# Mutating a minibinder against an EthD domain-containing protein

The target was an EthD domain-containing protein from Mycena citricolor.

Target sequence: MDPTVGIVSIHRARGPVTKDVLNSGMAQLVDALVVDPFVQQRWNKVELVVQTPDLIEHFENLGLDPPLPIAILLVECRSVDEYVQARRFSYKCRPVRHSRGALIAQVLTHSSLDPIFSQAETQFGFKSNGSAFSADVAIRLHRPASEDGKPHSTAMALMKVPQDLHPQEHHDALGPRFEEWVTMPQQEEYLRKHVVWAPNDDLDARLGEIGFPSREHLLIVEIHGEIIEHPSFDDAFQGHTEWGDLWGGAFKQSECFSSDVTTRLTRDEEGRVVAFPS

Starting binder sequence: MKKFREGETQADYWKRMKKLEDRVVKAYKEGKLDEYAEEFLKEFEDMPLDALKNALKEAVENPKDRPRKMRYFISLLASLLIHLAILMLFIKD

The two are predicted to dock like this:
Amino acid sequence: MDPTVGIVSIHRARGPVTKDVLNSGMAQLVDALVVDPFVQQRWNKVELVVQTPDLIEHFENLGLDPPLPIAILLVECRSVDEYVQARRFSYKCRPVRHSRGALIAQVLTHSSLDPIFSQAETQFGFKSNGSAFSADVAIRLHRPASEDGKPHSTAMALMKVPQDLHPQEHHDALGPRFEEWVTMPQQEEYLRKHVVWAPNDDLDARLGEIGFPSREHLLIVEIHGEIIEHPSFDDAFQGHTEWGDLWGGAFKQSECFSSDVTTRLTRDEEGRVVAFPS
Amino acid sequence: MKKFREGETQADYWKRMKKLEDRVVKAYKEGKLDEYAEEFLKEFEDMPLDALKNALKEAVENPKDRPRKMRYFISLLASLLIHLAILMLFIKD
Repeated sequence: MDPTVGIVSIHRARGPVTKDVLNSGMAQLVDALVVDPFVQQRWNKVELVVQTPDLIEHFENLGLDPPLPIAILLVECRSVDEYVQARRFSYKCRPVRHSRGALIAQVLTHSSLDPIFSQAETQFGFKSNGSAFSADVAIRLHRPASEDGKPHSTAMALMKVPQDLHPQEHHDALGPRFEEWVTMPQQEEYLRKHVVWAPNDDLDARLGEIGFPSREHLLIVEIHGEIIEHPSFDDAFQGHTEWGDLWGGAFKQSECFSSDVTTRLTRDEEGRVVAFPS
Repeated sequence: MKKFREGETQADYWKRMKKLEDRVVKAYKEGKLDEYAEEFLKEFEDMPLDALKNALKEAVENPKDRPRKMRYFISLLASLLIHLAILMLFIKD
């Protein structure tokens, strides 16, 4: 029994691709994907991450470079075991032992998707200018949305990992502190969700097959909640520009930003697809 | 060690962590981290920073591999500081 497979693609506005072209192209791509019959059959969840400007000054005051405009596609696919079991009821279907990477690539390269990806490639270089990886998804906090309608935001950190260290090893070393912080009682009113996307190696040998030139060597930390202003908060961050050189060594290129994260496809408890085209 | 000292607010804890981390970063930027390592290891015993403490200890105890071990220590510190900075947006004082 396999856990849910996470698949991530990251896209930045560069050169002729402006922020507006990137964001519009990603929205159009996702609109086409979530109504496609193959996607509705095989994919469990699609979330689109679009950068917002709300926290630019906060991260600049920490000494981080402003990131390029970024959009991220977060996909969860059906379990490999569920897919294999569904096929075994077909006449004369032999069990086939595949690597997880081969099965993931097969779901991502189905021929019905070629026109959708081809259009996005023409618009903003979806594959050739993007990066992709499979990921283990670690959820340390997940609270249902409040019915009271309180506003909340998402902060994203794309944390660079040293090249001689596997991202999952880096996440394992950080994990006890992430857990400690997320479980503090003072967080209960304001944090809603804490998710780490930690690249694994399942898709690495298949990036060329799915058309992506590279993966990234990073962790994604996704944090949702109600942002609060505190007087002591300003004091705590005063003078952190000295940290910029620390960031600028291995970590200046870490990209931190606020975002809108929208669910564009999911499944209900009966397994029925629910799609939210824009 | 306890996460918070008796009577310590979350803001007090963050100030204490910031002061230690600023001193570590300054020593690192000045190329003096080796000179102050024993002092910092002592101060880490009072803080819940086991990953940082262990990484610095490894670097001190392994001179042949020290440059790599120091980069690992700094990578942990930077990642924890980024995570902390984000979480501070969602904490009531």

All structures and effects on binding came from a computer model's assessment of the interface, and none was measured.

Round 1. The binder mutations Leu76Arg/Leu77Ile/Leu89Asp, all in helix 4, were predicted to impair binding severely. In the starting design, Leu76 touched target Leu174, Leu77 had no steady partner, and Leu89 nestled among target Leu55, His58, Ile227 and Phe233. The variant could not be placed reliably, plausibly because charges had entered largely nonpolar sites.

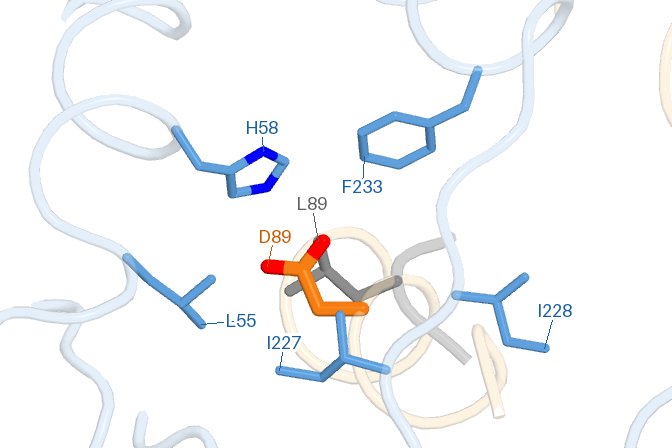
Leu89Asp laid onto the earlier pose near target Leu55, His58, Ile227 and Phe233, with the old side chain gray, the new one orange and target residues blue. In every panel, a dashed line is a polar contact in that particular model; the text counts only contacts that most of the models share.

Round 2. Ser75Tyr/Met88Phe/Phe90Leu, also made in helix 4 of the starting design, was predicted to destabilize the complex greatly. Ser75 had touched target Pro162, Met88 had met target Phe233 and Phe237, and Phe90 had lain against target Ala155, Leu191 and Ile223 through Ile227. No dependable pose emerged, so crowding could not be distinguished from loss of the Phe90 ring.

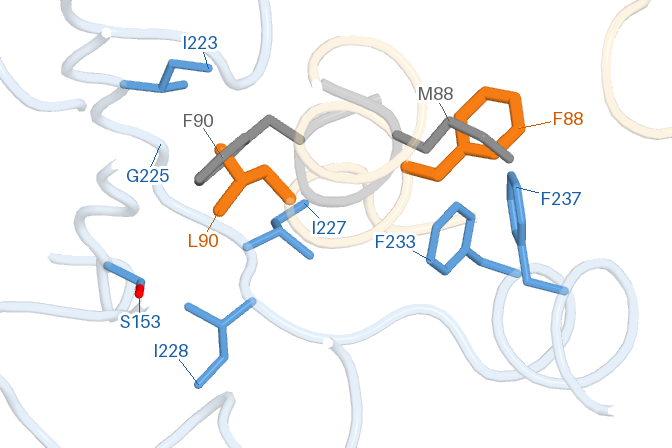
Phe90Leu and Met88Phe with target Ile223, Ile227, Phe233 and Phe237.

Round 3. Lys2Ser/Ala85Gly/Ile91Ser was predicted to improve binding greatly and became the best design so far. In helix 4, Gly85 kept a backbone hydrogen bond to target His58 but lost alanine's contacts with Leu62 and Phe237. In the binder's tail, Ser91 gave up a backbone hydrogen bond to target His230 and touched Gln186 as well as Gln187, polar neighbors that may suit serine. Binder position 2 had no steady contact either way, and no single mutation could be credited.

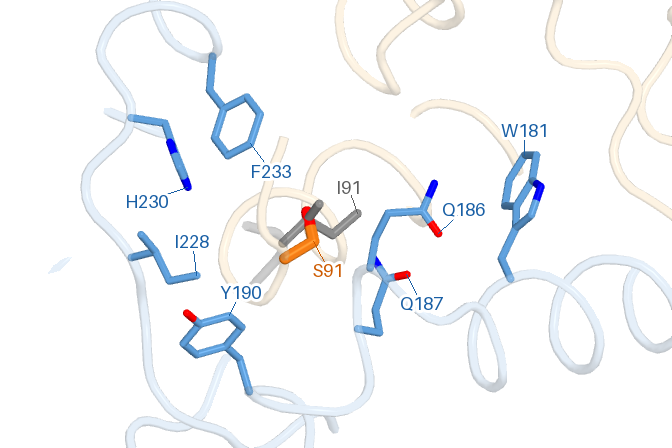
Ile91Ser with target Gln186, Gln187 and His230.

Round 4. On its own, Ile86Asp was predicted to impair binding sharply. This helix 4 isoleucine had rested against target Phe59 and Ile223, and the variant had no reliable pose. Those nonpolar side chains probably offered a carboxylate nothing in return for the water it would have to shed.

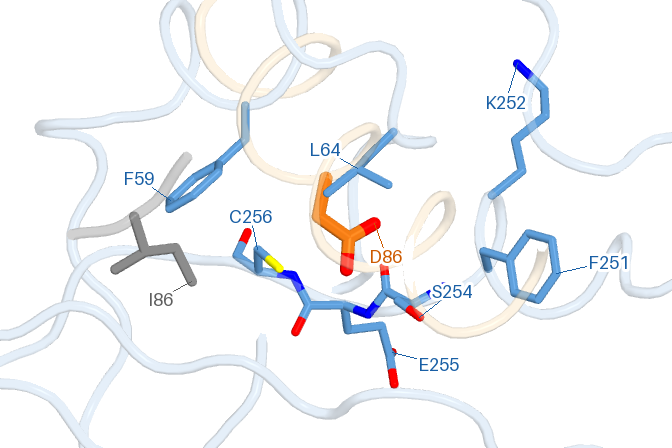
Ile86Asp laid onto the earlier pose near target Phe59, Leu64 and Phe251.

Round 5. The pair Lys15Phe/Ser91Val was predicted to destabilize the complex and was dropped. Phe15, in helix 1, touched target Ala236 just as lysine had. Val91 behaved like the original isoleucine, regaining the backbone bond to target His230 and losing Gln186. This fitted a preference for serine there, although Phe15 could also have been responsible.

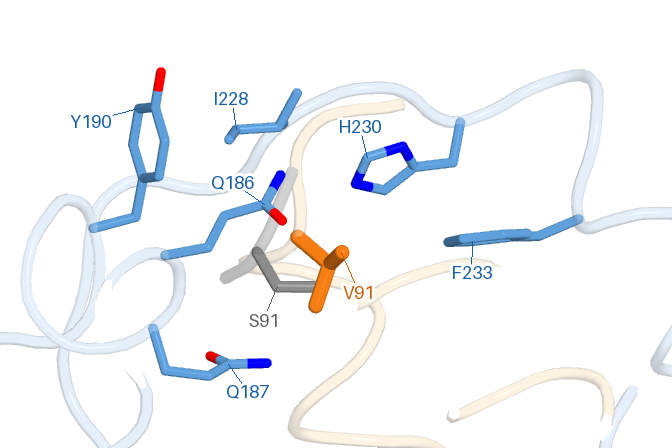
Ser91Val with target Gln186, Gln187 and His230.

Round 6. Leu77Ala was predicted to stabilize the complex and was carried forward. Leucine at this helix 4 position had lacked a steady partner, whereas alanine touched target Trp247. Binder Ile82 and Ile86 also reached target Cys256 and Ala155, respectively, suggesting that the smaller side chain let the helix settle closer.

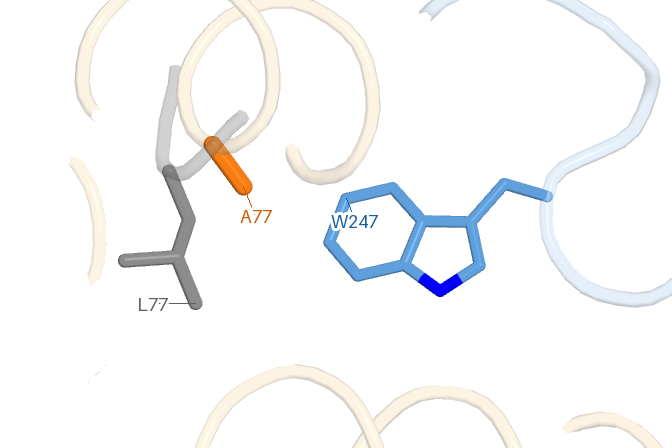
Leu77Ala beside target Trp247.

Round 7. With Ala11Lys, in helix 1, binding was predicted to stay about the same, and the mutation was not kept. Alanine had made no lasting contact, while lysine hydrogen-bonded to target Ser232 and leaned on Phe233. The cost of restraining a flexible, well-hydrated side chain may have offset these gains.

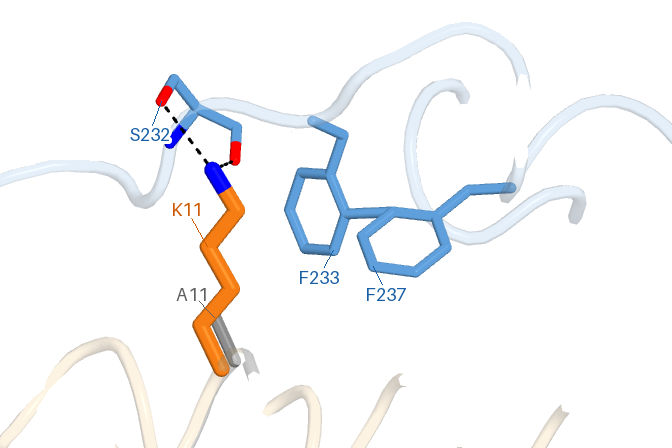
Ala11Lys with target Ser232 and Phe233.

Round 8. Gln10Asn/Arg68Lys/Leu76His was predicted to impair binding heavily. The binder shifted, and position 10 in helix 1 switched its hydrogen bond from target Gln187 to Tyr190. In helix 4, position 68 moved its salt bridge from target Asp164 to Glu169, and position 76 left target His170 for Ala173 and Arg177 while keeping Leu174. As in round 1, a polar replacement for Leu76 was a possible cause, but it was not tested alone.

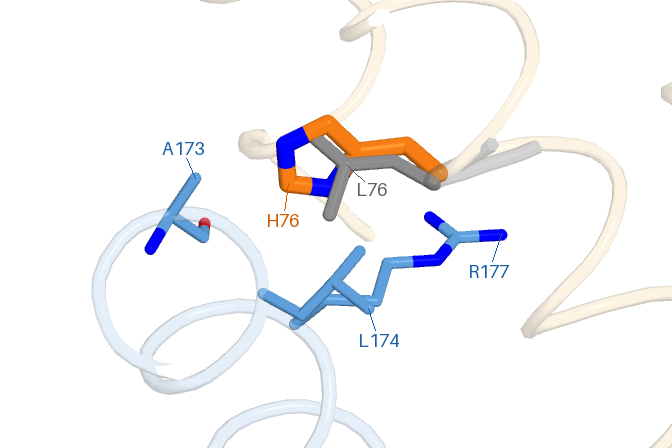
Leu76His with target Ala173, Leu174 and Arg177, the old binder laid onto the new pose.

Round 9. Met88Trp left predicted binding essentially unchanged, so methionine stayed. In the best design so far, this helix 4 residue had no steady contact, whereas tryptophan reached target His58, His230, Phe233, Ala236 and Phe237. Binder Ile82 and Ile86 lost some packing, however, which may have cancelled the benefit.

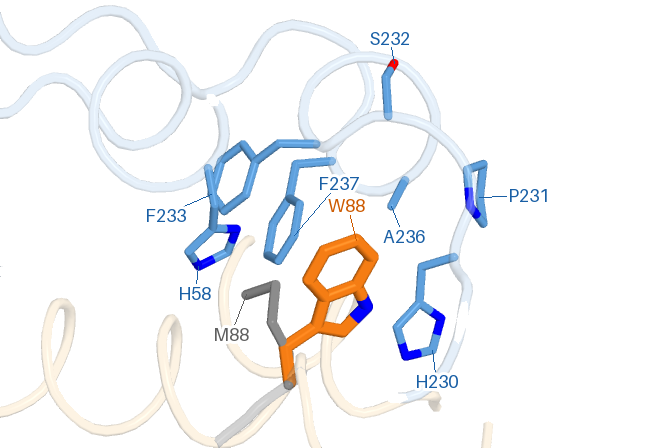
Met88Trp among target His58, His230, Phe233 and Phe237.

Round 10. Glu21Val/Asp22Phe, in helix 1, was predicted to improve binding and gave the new best design so far. Both acidic residues had contacted target Trp247, Asp22 through a hydrogen bond. Val21 only grazed that ring, while Phe22 lay against target Phe237 and Trp243. This aromatic patch probably suited nonpolar partners better than carboxylates, though the two contributions were not separated.

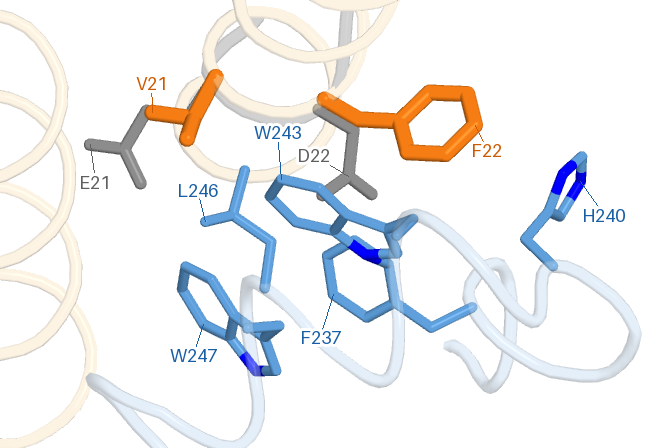
Asp22Phe and Glu21Val with target Phe237, Trp243 and Trp247.

Round 11. Together, Leu84Arg/Leu87Phe/Met88Val in helix 4 were predicted to destabilize the complex. Arg84 kept leucine's contact with target Trp181 but brought a charge to it. Phe87 exchanged target Ile223 for Gln187, and Val88 held target Phe233 but lost Pro231, which methionine had by then reached. Any of these could have disturbed the nonpolar fit.

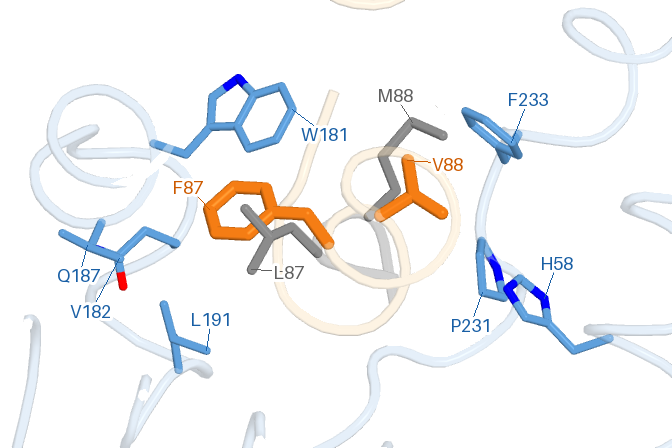
Leu87Phe and Met88Val with target Trp181, Gln187, Leu191 and Phe233.

Round 12. Gln10Phe/His83Phe/Leu89Ala was predicted to impair binding. Phe10, in helix 1, lost the hydrogen bond to target Gln187. In helix 4, Phe83 gained nonpolar neighbors, including target Met159 and Val221, but could not hydrogen-bond to His194 as histidine had. Ala89 kept its backbone pairing with target Ile228 but fell short of Leu55 and Ile227. The added aromatic packing apparently did not repay these losses.

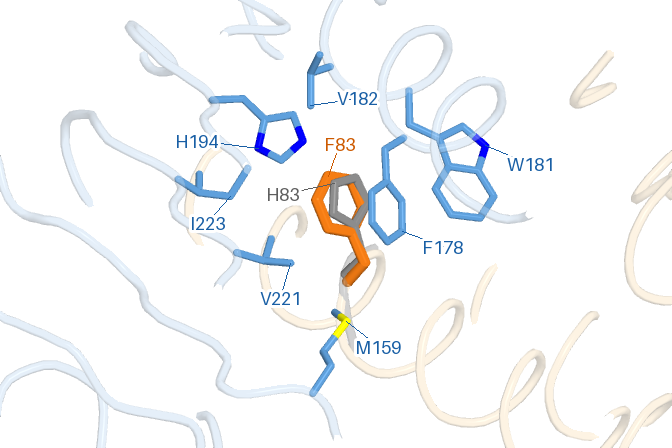
His83Phe among target Met159, Phe178, Trp181 and His194.

Round 13. With Phe22Gly/Ala78Tyr, the complex was predicted to be less stable. Gly22 lost target Phe237 and scarcely reached Trp243, and glycine may also have loosened helix 1. In helix 4, Tyr78 retained target Trp247 and Phe251 but lost Ala250, so its extra bulk brought no new partner.

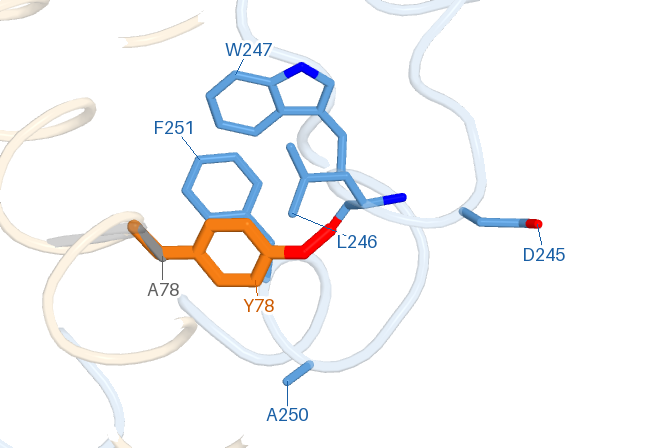
Ala78Tyr with target Trp247, Ala250 and Phe251.

Round 14. Phe22Leu/Leu80Phe was predicted to destabilize the complex severely. Leu22 kept target Trp243 but lost Phe237, while Phe80 in helix 4 added target Phe178 to leucine's partners Leu174, Arg177 and Trp181. Since the previous round had removed the Phe22 side chain with a smaller penalty, crowding at position 80 was a plausible, unproven contributor.

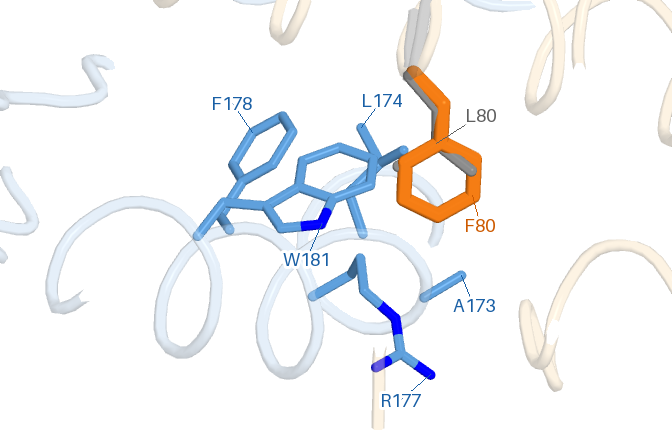
Leu80Phe with target Leu174, Arg177, Phe178 and Trp181.

Round 15. Tyr13Val/Met88Leu was predicted to impair binding greatly. Tyr13, in helix 1, had only brushed target Trp181, and valine made no steady contact. Leu88 kept target Phe233, lost Pro231 and gained a backbone hydrogen bond to His230. Binder Ser2 also lost hydrogen bonds to target Glu180 and Trp181, but the contacts did not clearly explain so large an effect.

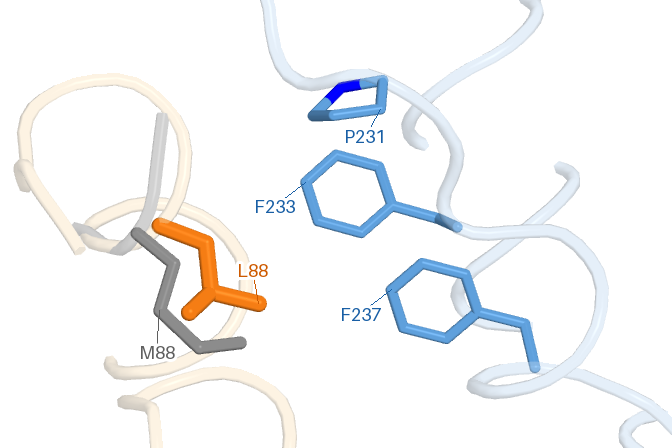
Met88Leu with target Pro231, Phe233 and Phe237.

The best design overall came from round 10. It carried Lys2Ser/Glu21Val/Asp22Phe/Leu77Ala/Ala85Gly/Ile91Ser and was predicted to bind far better than the starting design.

Final binder sequence: MSKFREGETQADYWKRMKKLVFRVVKAYKEGKLDEYAEEFLKEFEDMPLDALKNALKEAVENPKDRPRKMRYFISLAASLLIHLGILMLFSKD

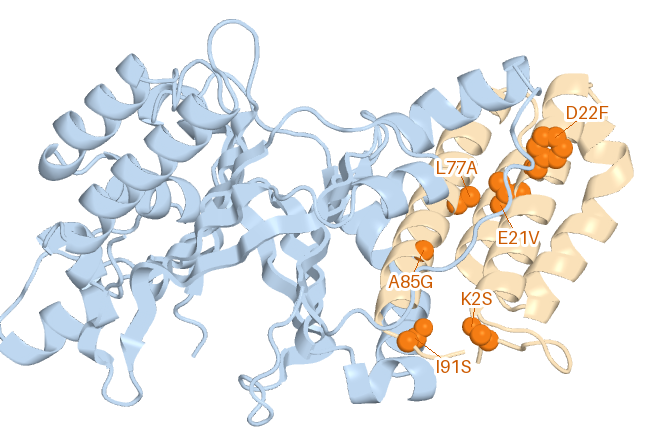
The final complex, with the target pale blue, the binder pale orange and side chains that differ from the start as orange spheres.

Against this target, the predictions favored an interface carried by a largely nonpolar helix 4. Binder Leu76, Leu80, Leu84 and Leu87 covered target Leu174 and Trp181, while binder Ile86, Leu89 and Phe90 met the surface around target Leu55, Phe59, Ile223 and Ile227. Among them, binder His83 supplied a hydrogen bond to target His194. A small alanine was favored at binder position 77, beside target Trp247. The support for aromatic Phe22 and nonpolar Val21 in helix 1, and for small Gly85 and Ser91, came only from combined mutations.

The clearest thing to avoid was a negative charge at binder position 86. Combined mutations also argued against charges at 76, 84 and 89, larger rings at 78, 80 and 87, and smaller side chains at 22, 89 and 90. Extra contacts at binder positions 11 and 88 brought no predicted gain, so the predictions favored matching each site's size and polarity over simply touching more of the target.